Reading the interface of a minibinder for ribosomal protein uL10

Target, large ribosomal subunit protein uL10 from Clostridium acetobutylicum: MVNKNRQLKEQKVAEIKEKMGKTEAMIMVKYQGLNVEEDTELRKALREAGVEYRVYKNSLAVRAINELGYEGIAQYLEGPIAIAMSYDDPTAPARIINDFAKTHKALELVAGYVQGEVFDVNKVKELASVPAKEVLIAKLLGSFKAPLSNFAYLLSAIKDKKEAEEQA

Starting binder, 65 residues: GDDEEMERQLRRYLLTIQINQKMLKKKRRKGKVSKSYFKKTMRELKKMEREAKEGLRWLKRRKNQ

Modelled complex:
Amino acid sequence: MVNKNRQLKEQKVAEIKEKMGKTEAMIMVKYQGLNVEEDTELRKALREAGVEYRVYKNSLAVRAINELGYEGIAQYLEGPIAIAMSYDDPTAPARIINDFAKTHKALELVAGYVQGEVFDVNKVKELASVPAKEVLIAKLLGSFKAPLSNFAYLLSAIKDKKEAEEQA
Amino acid sequence: GDDEEMERQLRRYLLTIQINQKMLKKKRRKGKVSKSYFKKTMRELKKMEREAKEGLRWLKRRKNQ
């Protein structure tokens, strides 16, 4: 006999699964120590970027992760954890959270699950450095040449350095 | 120094390129981009990926000297 509490937990797991299955990125943070004003400010910044920010009971989130077959990420759901979820721009949650954490030490990056890959804290910080225009412009307009033109300059600088060393 | 900054920038661009490759593949599976646009754009992204990896290999070799 299935009681009402079990039905509610199963409904919640199904909701979490549906959301997690649609994400481009999930960024996990420790949020305890933020006061009400700070939490409100963070939630506003994430909402304005289209990033969903949720605190789930860890046992239910772990269940959803396991049912999706997302390996290597459930171990990070220890203690009070919030999950920032992006469904289109995988860089946005990392950028917003990392910038906020610079001035709010109570907010701590833990890990991410990005396009099917587990990101540790260092890789999440690297992801946070990707400018939005390099992702959003490519999404909206056809070519990657203009958004990544500084990449070409970097390659040219490396080529020049390599050639200078060969002239020795 | 200068090599370390170049390496950092290349790693960031490589990450950016790989992110866009995965987004493009997903959009193609969903029918949101044409087959022609997908093929042309993926070719460009794969070329950029090779160039980034080559640059990183060269910088790593210099570091080990």
């Amino acid at each position: 006999m299935v009681n009402k509490n079990r039905q509610l937990k199963e409904q919640k797991v199904a909701e979490i699964k549906e959301k997690m299955g649609k994400t481009e990125a999930m960024i996990m943070v420790k949020y305890q120590g933020l006061n009400v004003e700070e939490d409100t400010e963070l939630r506003k910044a994430l909402r304005e970027a289209g990033v969903e920010y949720r605190v789930y009971k860890n046992s239910l989130a772990v269940r959803a992760i396991n049912e999706l077959g997302y390996e290597g990420i459930a171990q990070y759901l220890e203690g009070p954890i919030a999950i920032a979820m992006s469904y289109d721009d995988p860089t946005a949650p990392a950028r917003i959270i990392n910038d906020f954490a610079k001035t709010h030490k109570a907010l701590e990056l833990v890990a991410g699950y990005v396009q099917g890959e587990v990101f540790d804290v260092n890789k999440v910080k690297e992801l946070a450095s990707v400018p939005a225009k390099e992702v959003l412009i490519a999404k909206l307009l056809g070519s990657f040449k203009a958004p990544l033109s500084n990449f070409a300059y970097l390659l040219s600088a490396i080529k020049d350095k390599k050639e200078a060393e060969e002239q020795a | 120094g200068d090599d370390e900054e170049m390496e950092r920038q290349l790693r960031r661009y490589l990450l950016t390129i790989q992110i866009n490759q995965k987004m493009l593949k997903k959009k193609r599976r969903k029918g949101k981009v044409s087959k022609s646009y997908f093929k042309k754009t993926m070719r460009e992204l794969k070329k950029m990926e090779r160039e980034a990896k080559e640059g990183l290999r060269w910088l790593k070799r210099r570091k080990n000297q």

The binder's two helices lie along a largely hydrophobic site, running from the target's Pro90 and Leu127, past a loop carrying Phe144, to a helix bearing Phe151, Leu154 and Lys161. All structures and binding outcomes here are computed, with no measurements behind them.

Each step mutates the running best, initially the starting binder. Residues numbered 90 or higher belong to the target, and lower ones to the binder unless stated otherwise.

Step 1. Met6 and Tyr13 touch Leu154, while Ile19 and Tyr37 hydrogen-bond to Gln115 and Gly142, respectively. Are M6I, Y13N, I19M and Y37K together favourable for binding?

Prediction: No, unfavourable. Asn13 bonds to Asn150 but covers less surface than tyrosine. The bonds to Gln115 and Gly142 disappear, though no single mutation can be blamed.

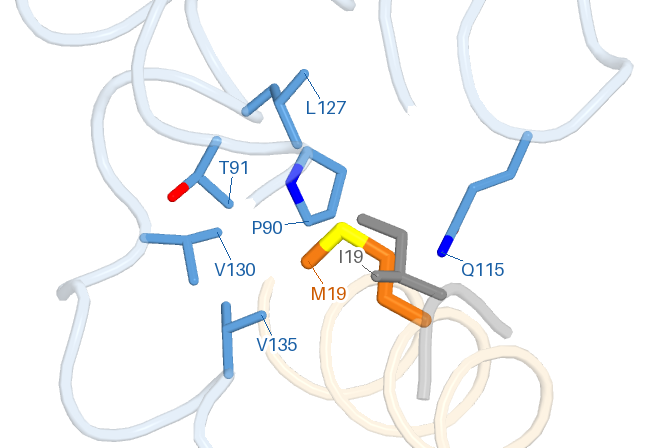
I19M near Pro90 and Leu127, with the old side chain gray, the new one orange and target residues blue. Each close-up shows one of several predicted models, with close polar atoms joined by dashes; some don't hold up in repeat predictions, and the text doesn't count them.

Step 2. Ile19 and Lys22 bond to Gln115, Tyr37 bonds to Gly142, and Trp58 rests against Ile158. Does combining I19M, K22M, Y37K and W58Y gain or lose affinity?

Prediction: It loses affinity. The binder cannot be placed reliably, so contacts offer no explanation.

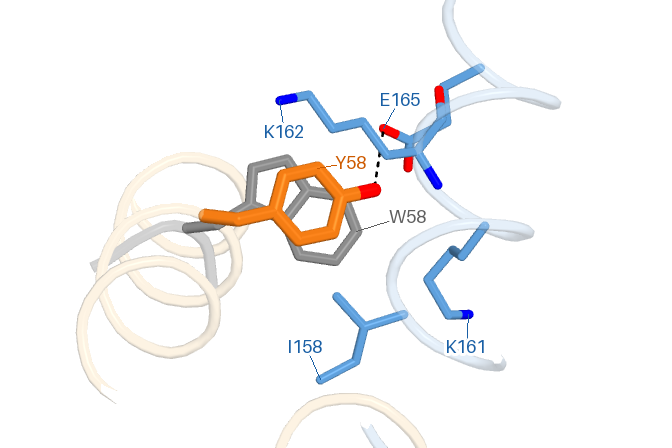
W58Y beside Ile158, Lys161, Lys162 and Glu165.

Step 3. Tyr13 meets Phe151, Ile19 meets Pro90, and Tyr37 bonds to Gly142. True or false: Y13N, I19L and Y37F loosen binding?

Prediction: True, slightly. Asn13 bonds to Asn150, and Leu19 keeps the Gln115 bond but leaves Pro90. Phe37 touches Leu140 yet lacks a hydroxyl for Gly142, which may contribute.

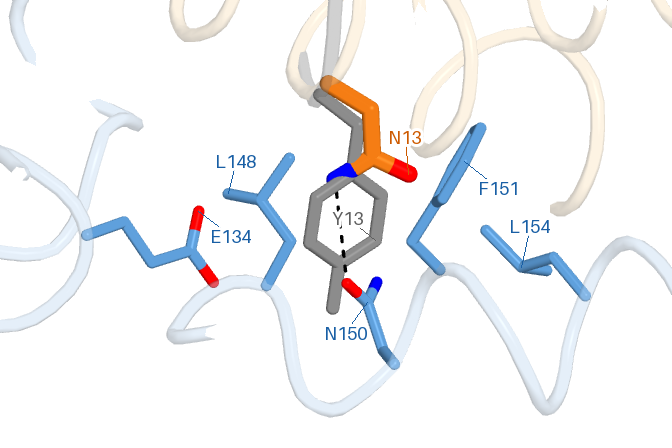
Y13N near Asn150, Phe151 and Leu154.

Step 4. Asp3, Arg12 and Arg62 form salt bridges with Lys161, Glu134 and Glu165, respectively, and Met6 touches Ile158. What do D3Y, M6D, R12M and R62N do to binding?

Prediction: They impair it. Asp6 pairs with Lys161 and Tyr3 bonds to Glu165, apparently too little to replace three salt bridges and some hydrophobic packing.

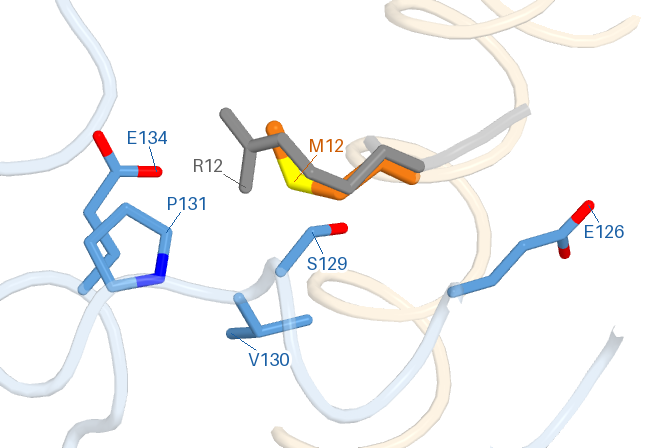
R12M near Ser129, Val130 and Glu134.

Step 5. Tyr13 lies against Phe151, while Leu15 and Ile19 share Leu127. Is the combination Y13N, L15I and I19M favourable?

Prediction: No, unfavourable. The modelled arrangement is too uncertain to show why.

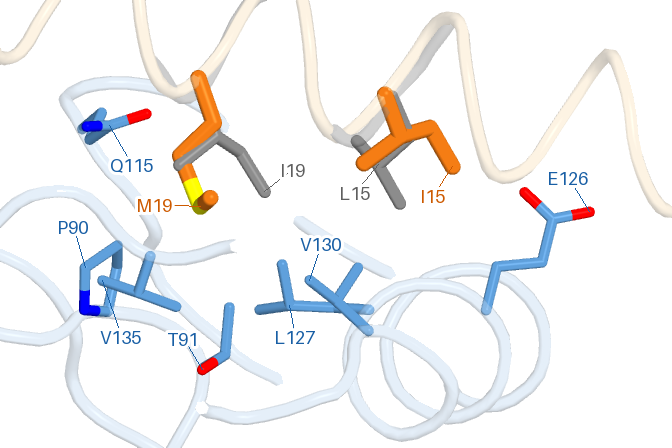
I19M and L15I near Pro90, Glu126 and Leu127.

Step 6. Arg12 and Thr16 both contact Val130 and Glu134, and Trp58 covers Ile158. Do R12H, T16F and W58Y raise or lower affinity?

Prediction: They lower it. No dependable pose emerges, so crowding by the larger Phe16 is only a guess.

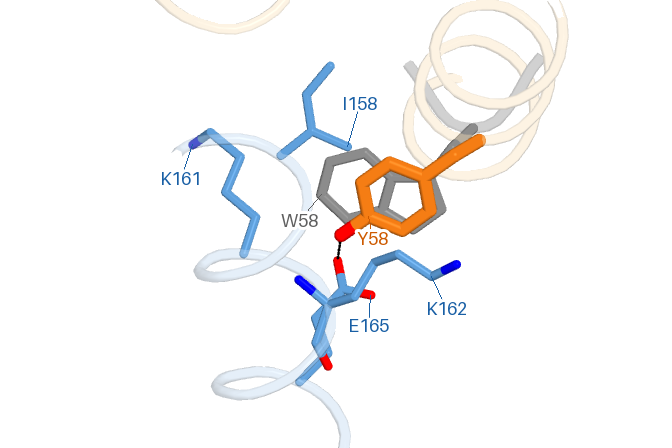
W58Y with Ile158 and Glu165 nearby.

Step 7. Ile17 touches Phe151, while Lys22 and Tyr37 bond to the backbone at Gln115 and Gly142. True or false: I17L, K22Q and Y37T weaken binding?

Prediction: True. Leu17 only grazes Phe151, Gln22 touches Gln115 without bonding, and Thr37 has no lasting contact. Threonine is probably too short to reach the loop.

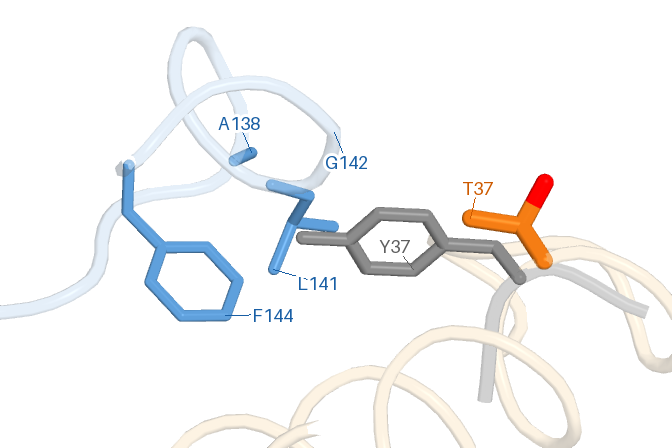
Y37T near Leu141, Gly142 and Phe144.

Step 8. Leu15 sits against Phe119 and Leu127, Ala52 faces Phe151, and Leu59 brushes Ile158. How do L15R, A52E and L59N affect binding?

Prediction: They impair it greatly. The pose is unreliable, but placing charges against hydrophobic patches is a plausible cause, since charged groups resist giving up their water.

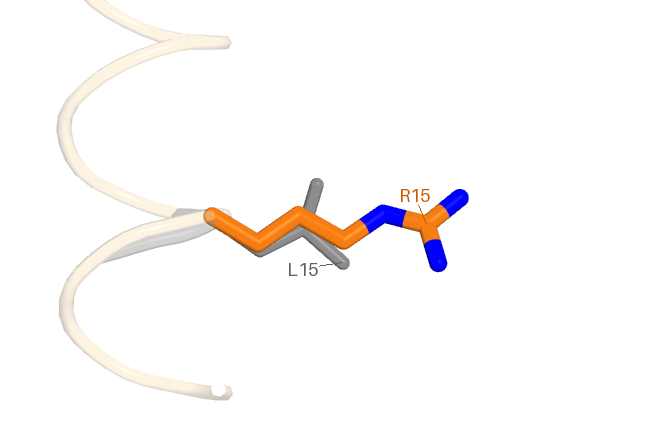
L15R, with the old binder overlaid on the new pose.

Step 9. Arg12 pairs with Glu134, Asn20 touches Phe144, and Ile19 and Met23 share Pro90. Are R12I, I19M, N20M and M23F favourable?

Prediction: Yes, strongly, and this becomes the running best. Ile12 meets Glu126 and Ser129, and Met19 lies on Pro90 and Leu127. Met20 reaches Leu136 and Leu140, while Phe23 spans Pro90, Lys133, Leu136 and Ile137. Burying more hydrophobic surface likely explains the gain, which belongs to the four as a group.

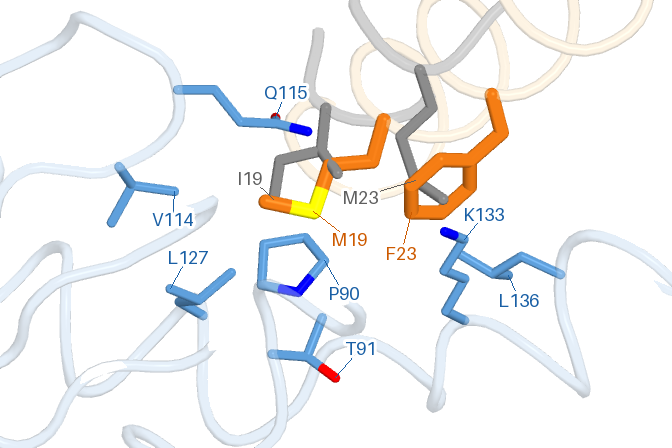
M23F and I19M among Pro90, Leu127, Lys133 and Leu136.

Step 10. Asp2 pairs with Lys161, Glu44 pairs with Lys145, and Tyr37 bonds to the backbone of Leu140 and Gly142. Does adding D2E, Y37R and E44K gain or lose affinity?

Prediction: It gains affinity, and all three carry forward. Glu2 keeps the salt bridge, Lys44 rests on Phe144, and Arg37 bonds to the backbone of Leu140, Leu141 and Gly142. Arginine's several hydrogen-bond donors probably suit these carbonyls, though its effect is not isolated.

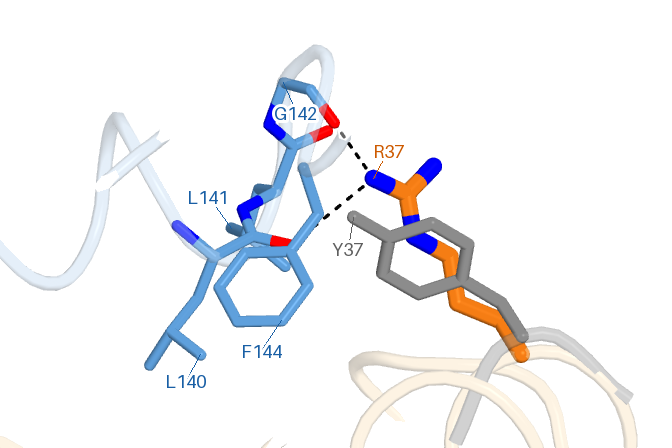
Y37R beside Leu140, Leu141 and Gly142.

Step 11. Thr16 contacts Val130 and Leu136, Lys44 contacts Phe144, and Trp58 spans Ile158 to Glu165. True or false: T16S, K44W and W58Y make binding less tight?

Prediction: True. Trp44 adds Leu148 and Tyr58 adds hydrogen bonds, but Ser16 scarcely reaches its neighbours. Losing threonine's methyl group may outweigh those additions.

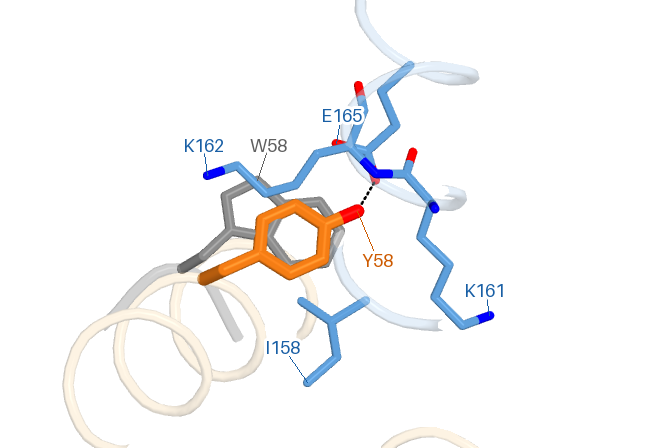
W58Y alongside Lys161, Lys162 and Glu165.

Step 12. Met6 touches Leu154, Leu15 touches Phe119, Ile17 touches Phe151, and Arg62 pairs with Glu165. What do M6K, L15W, I17E and R62Y do to binding?

Prediction: They impair it severely. Trp15 spreads farther, but Lys6 sits near the similarly charged Lys161, Glu17 leaves Phe151, and Tyr62 cannot form a salt bridge. Misplaced charge is a likely contributor.

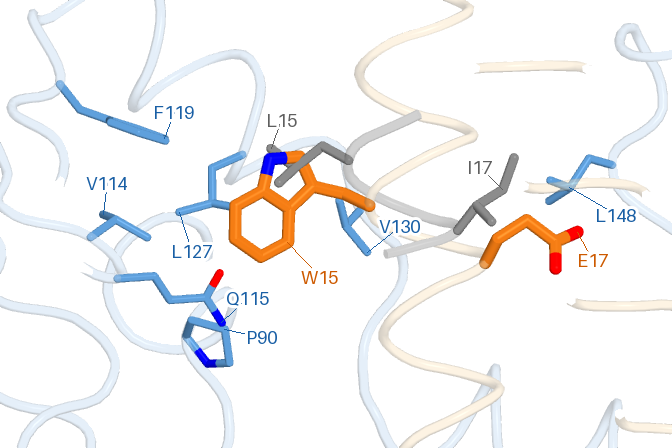
L15W and I17E with Phe119, Leu127 and Leu148.

Step 13. Tyr13 contacts Leu148, Asn150, Phe151 and Leu154, Trp58 spans Ile158 to Glu165, and Lys60 has no regular partner. Are Y13N, W58Y and K60E favourable?

Prediction: Yes, slightly, and all three join the running best. Asn13 and Gln9 bond to Asn150, Tyr58 bonds to Glu165 and the Lys162 backbone, and Glu60 stays free. These bonds may help, but Y13N and W58Y also appear in losing sets, so the accompanying mutations seem to matter.

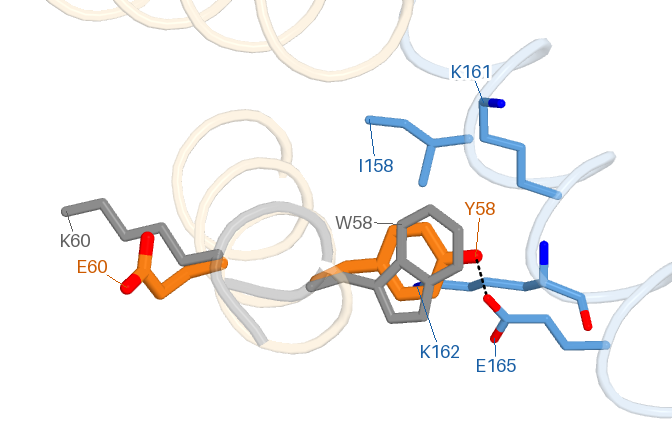
W58Y and K60E, with Ile158, Lys162 and Glu165.

Step 14. Met6 lies along Leu154 and Ile158, Lys44 bonds to the Phe144 backbone, and Glu51 touches Leu155. Do M6W, K44L and E51Y raise or lower affinity?

Prediction: Neither; affinity is about the same, and the running best stays. Each replacement packs against the same residues as before, suggesting tolerant positions.

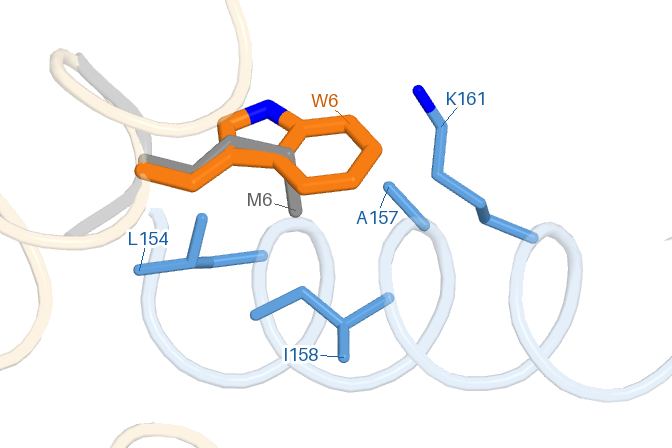
M6W beside Leu154, Ala157, Ile158 and Lys161.

Step 15. Glu2 pairs with Lys161, Met19 covers Pro90 and Leu127, and Arg37 and Lys44 bond to the backbone between Leu141 and Phe144. True or false: E2S, M19Q, R37T and K44Y loosen binding?

Prediction: True, by a wide margin. Tyr44 still touches Phe144, but Ser2 and Thr37 disengage, and Gln19 trades packing for a bond to Gln115. Several anchors probably fail together.

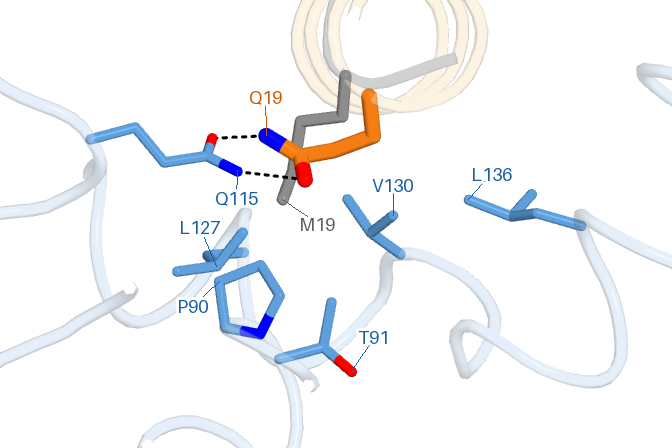
M19Q near Pro90, Gln115 and Leu127.

Step 16. Met6 touches Leu154, Asn13 bonds to Asn150, Met19 covers Pro90, and Glu51 meets Leu155. How do M6I, N13A, M19I and E51Q affect binding?

Prediction: They leave it roughly unchanged and are not kept. Ile6, Ala13 and Gln51 touch Ile158, Phe151 and Leu155, respectively, while Ile19 makes only glancing contacts. The thinner packing does not explain the tie.

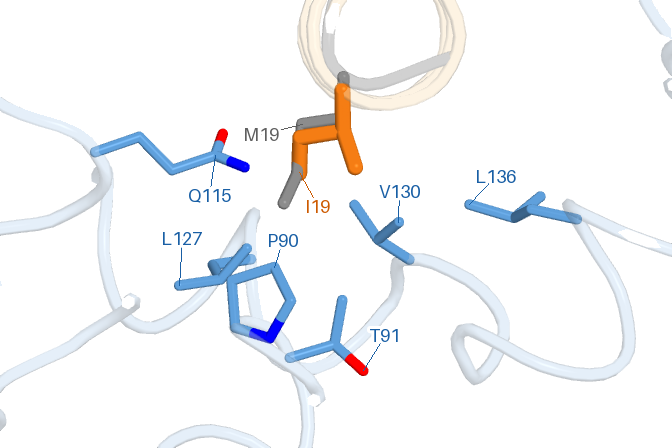
M19I near Pro90, Thr91 and Leu127.

Step 17. Met6 lies along Leu154 and Ala157, Ile12 meets Glu126 and Ser129, and Arg37 bonds to Leu141 and Gly142. Are M6I, I12R and R37Y favourable?

Prediction: No, highly unfavourable. Ile6 loses Ala157, Arg12 loses Glu126, and Tyr37 bonds only to Leu140. Since M6I is tolerated in step 16, the two reversions are likelier causes.

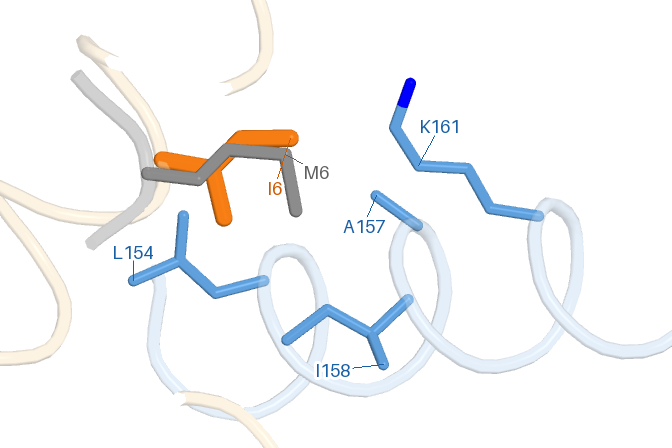
M6I near Leu154, Ala157 and Ile158.

Step 18. Met6 contacts Leu154 and Ile158, Lys26 skims the target's Glu24, and Arg62 pairs with Glu165. Does combining M6H, K26Q and R62W gain or lose affinity?

Prediction: Neither; affinity is roughly conserved, and the running best stands. His6 retains Leu154, Gln26 remains peripheral, and Trp62 bonds to Glu165. Removing a positive charge near Lys161 may offset the lost salt bridge.

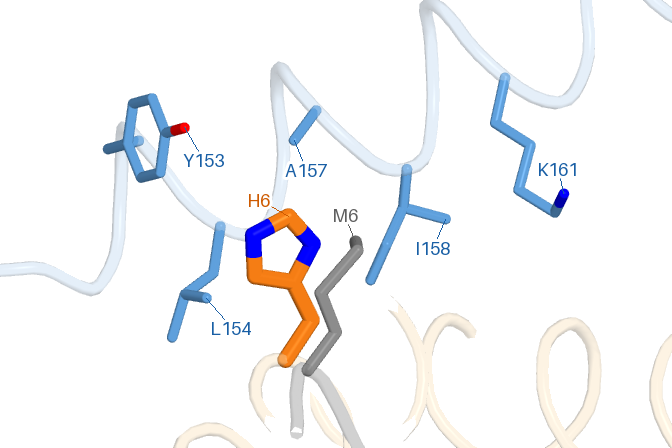
M6H near Leu154, Ile158 and Lys161.

Step 19. Met20 contacts Leu136, Leu140 and Phe144, Arg37 bonds to Leu141 and Gly142, and Glu51 touches Leu155. True or false: M20N, R37K and E51Q weaken binding?

Prediction: True, greatly. Asn20 bonds to the Glu134 backbone but leaves both leucines, and Lys37 merely touches Ser143. Gln51 keeps Leu155 and is tolerated in step 16, which points to the other two mutations.

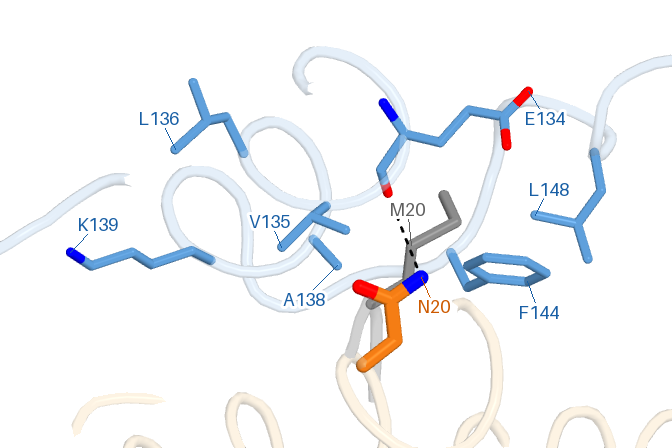
M20N among Glu134, Leu136, Ala138 and Phe144.

The best design overall comes from step 13 and is predicted to bind far better than the start, with a confidently modelled interface. It carries D2E, R12I, Y13N, I19M, N20M, M23F, Y37R, E44K, W58Y and K60E.

Final binder: GEDEEMERQLRINLLTIQMMQKFLKKKRRKGKVSKSRFKKTMRKLKKMEREAKEGLRYLERRKNQ

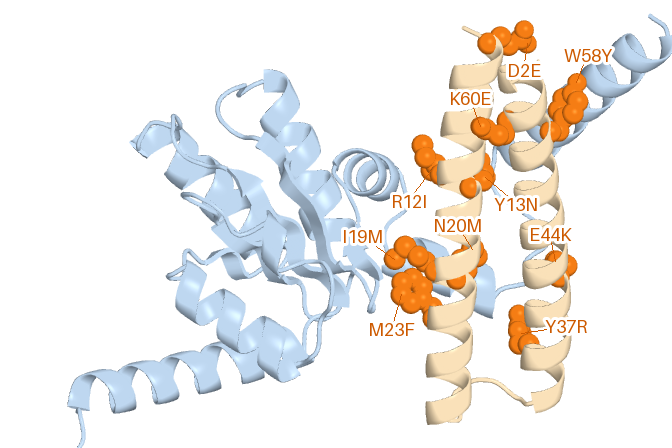
The final complex, with the target pale blue, the binder pale orange and side chains that differ from the start as orange spheres.

Because mutations always come in groups, preferences at single positions are inferences. The predictions favour a hydrophobic face on the binder's first helix: Ile12, Leu15, Thr16 and Met19 along the target's Glu126 to Val130, Ile17 on Phe151, and Met20 and Phe23 around Leu136. On the second helix they favour Arg37, which can offer several hydrogen bonds to the backbone at Leu141 and Gly142.

Asn13 and Tyr58 may add a little through polar contacts, while binder positions 6, 44 and 51 accept several side chains. The predictions argue against charges at binder positions 6, 15, 17 and 52, polar amides at 19 and 20, trimming Thr16, and replacing Arg37, even with lysine.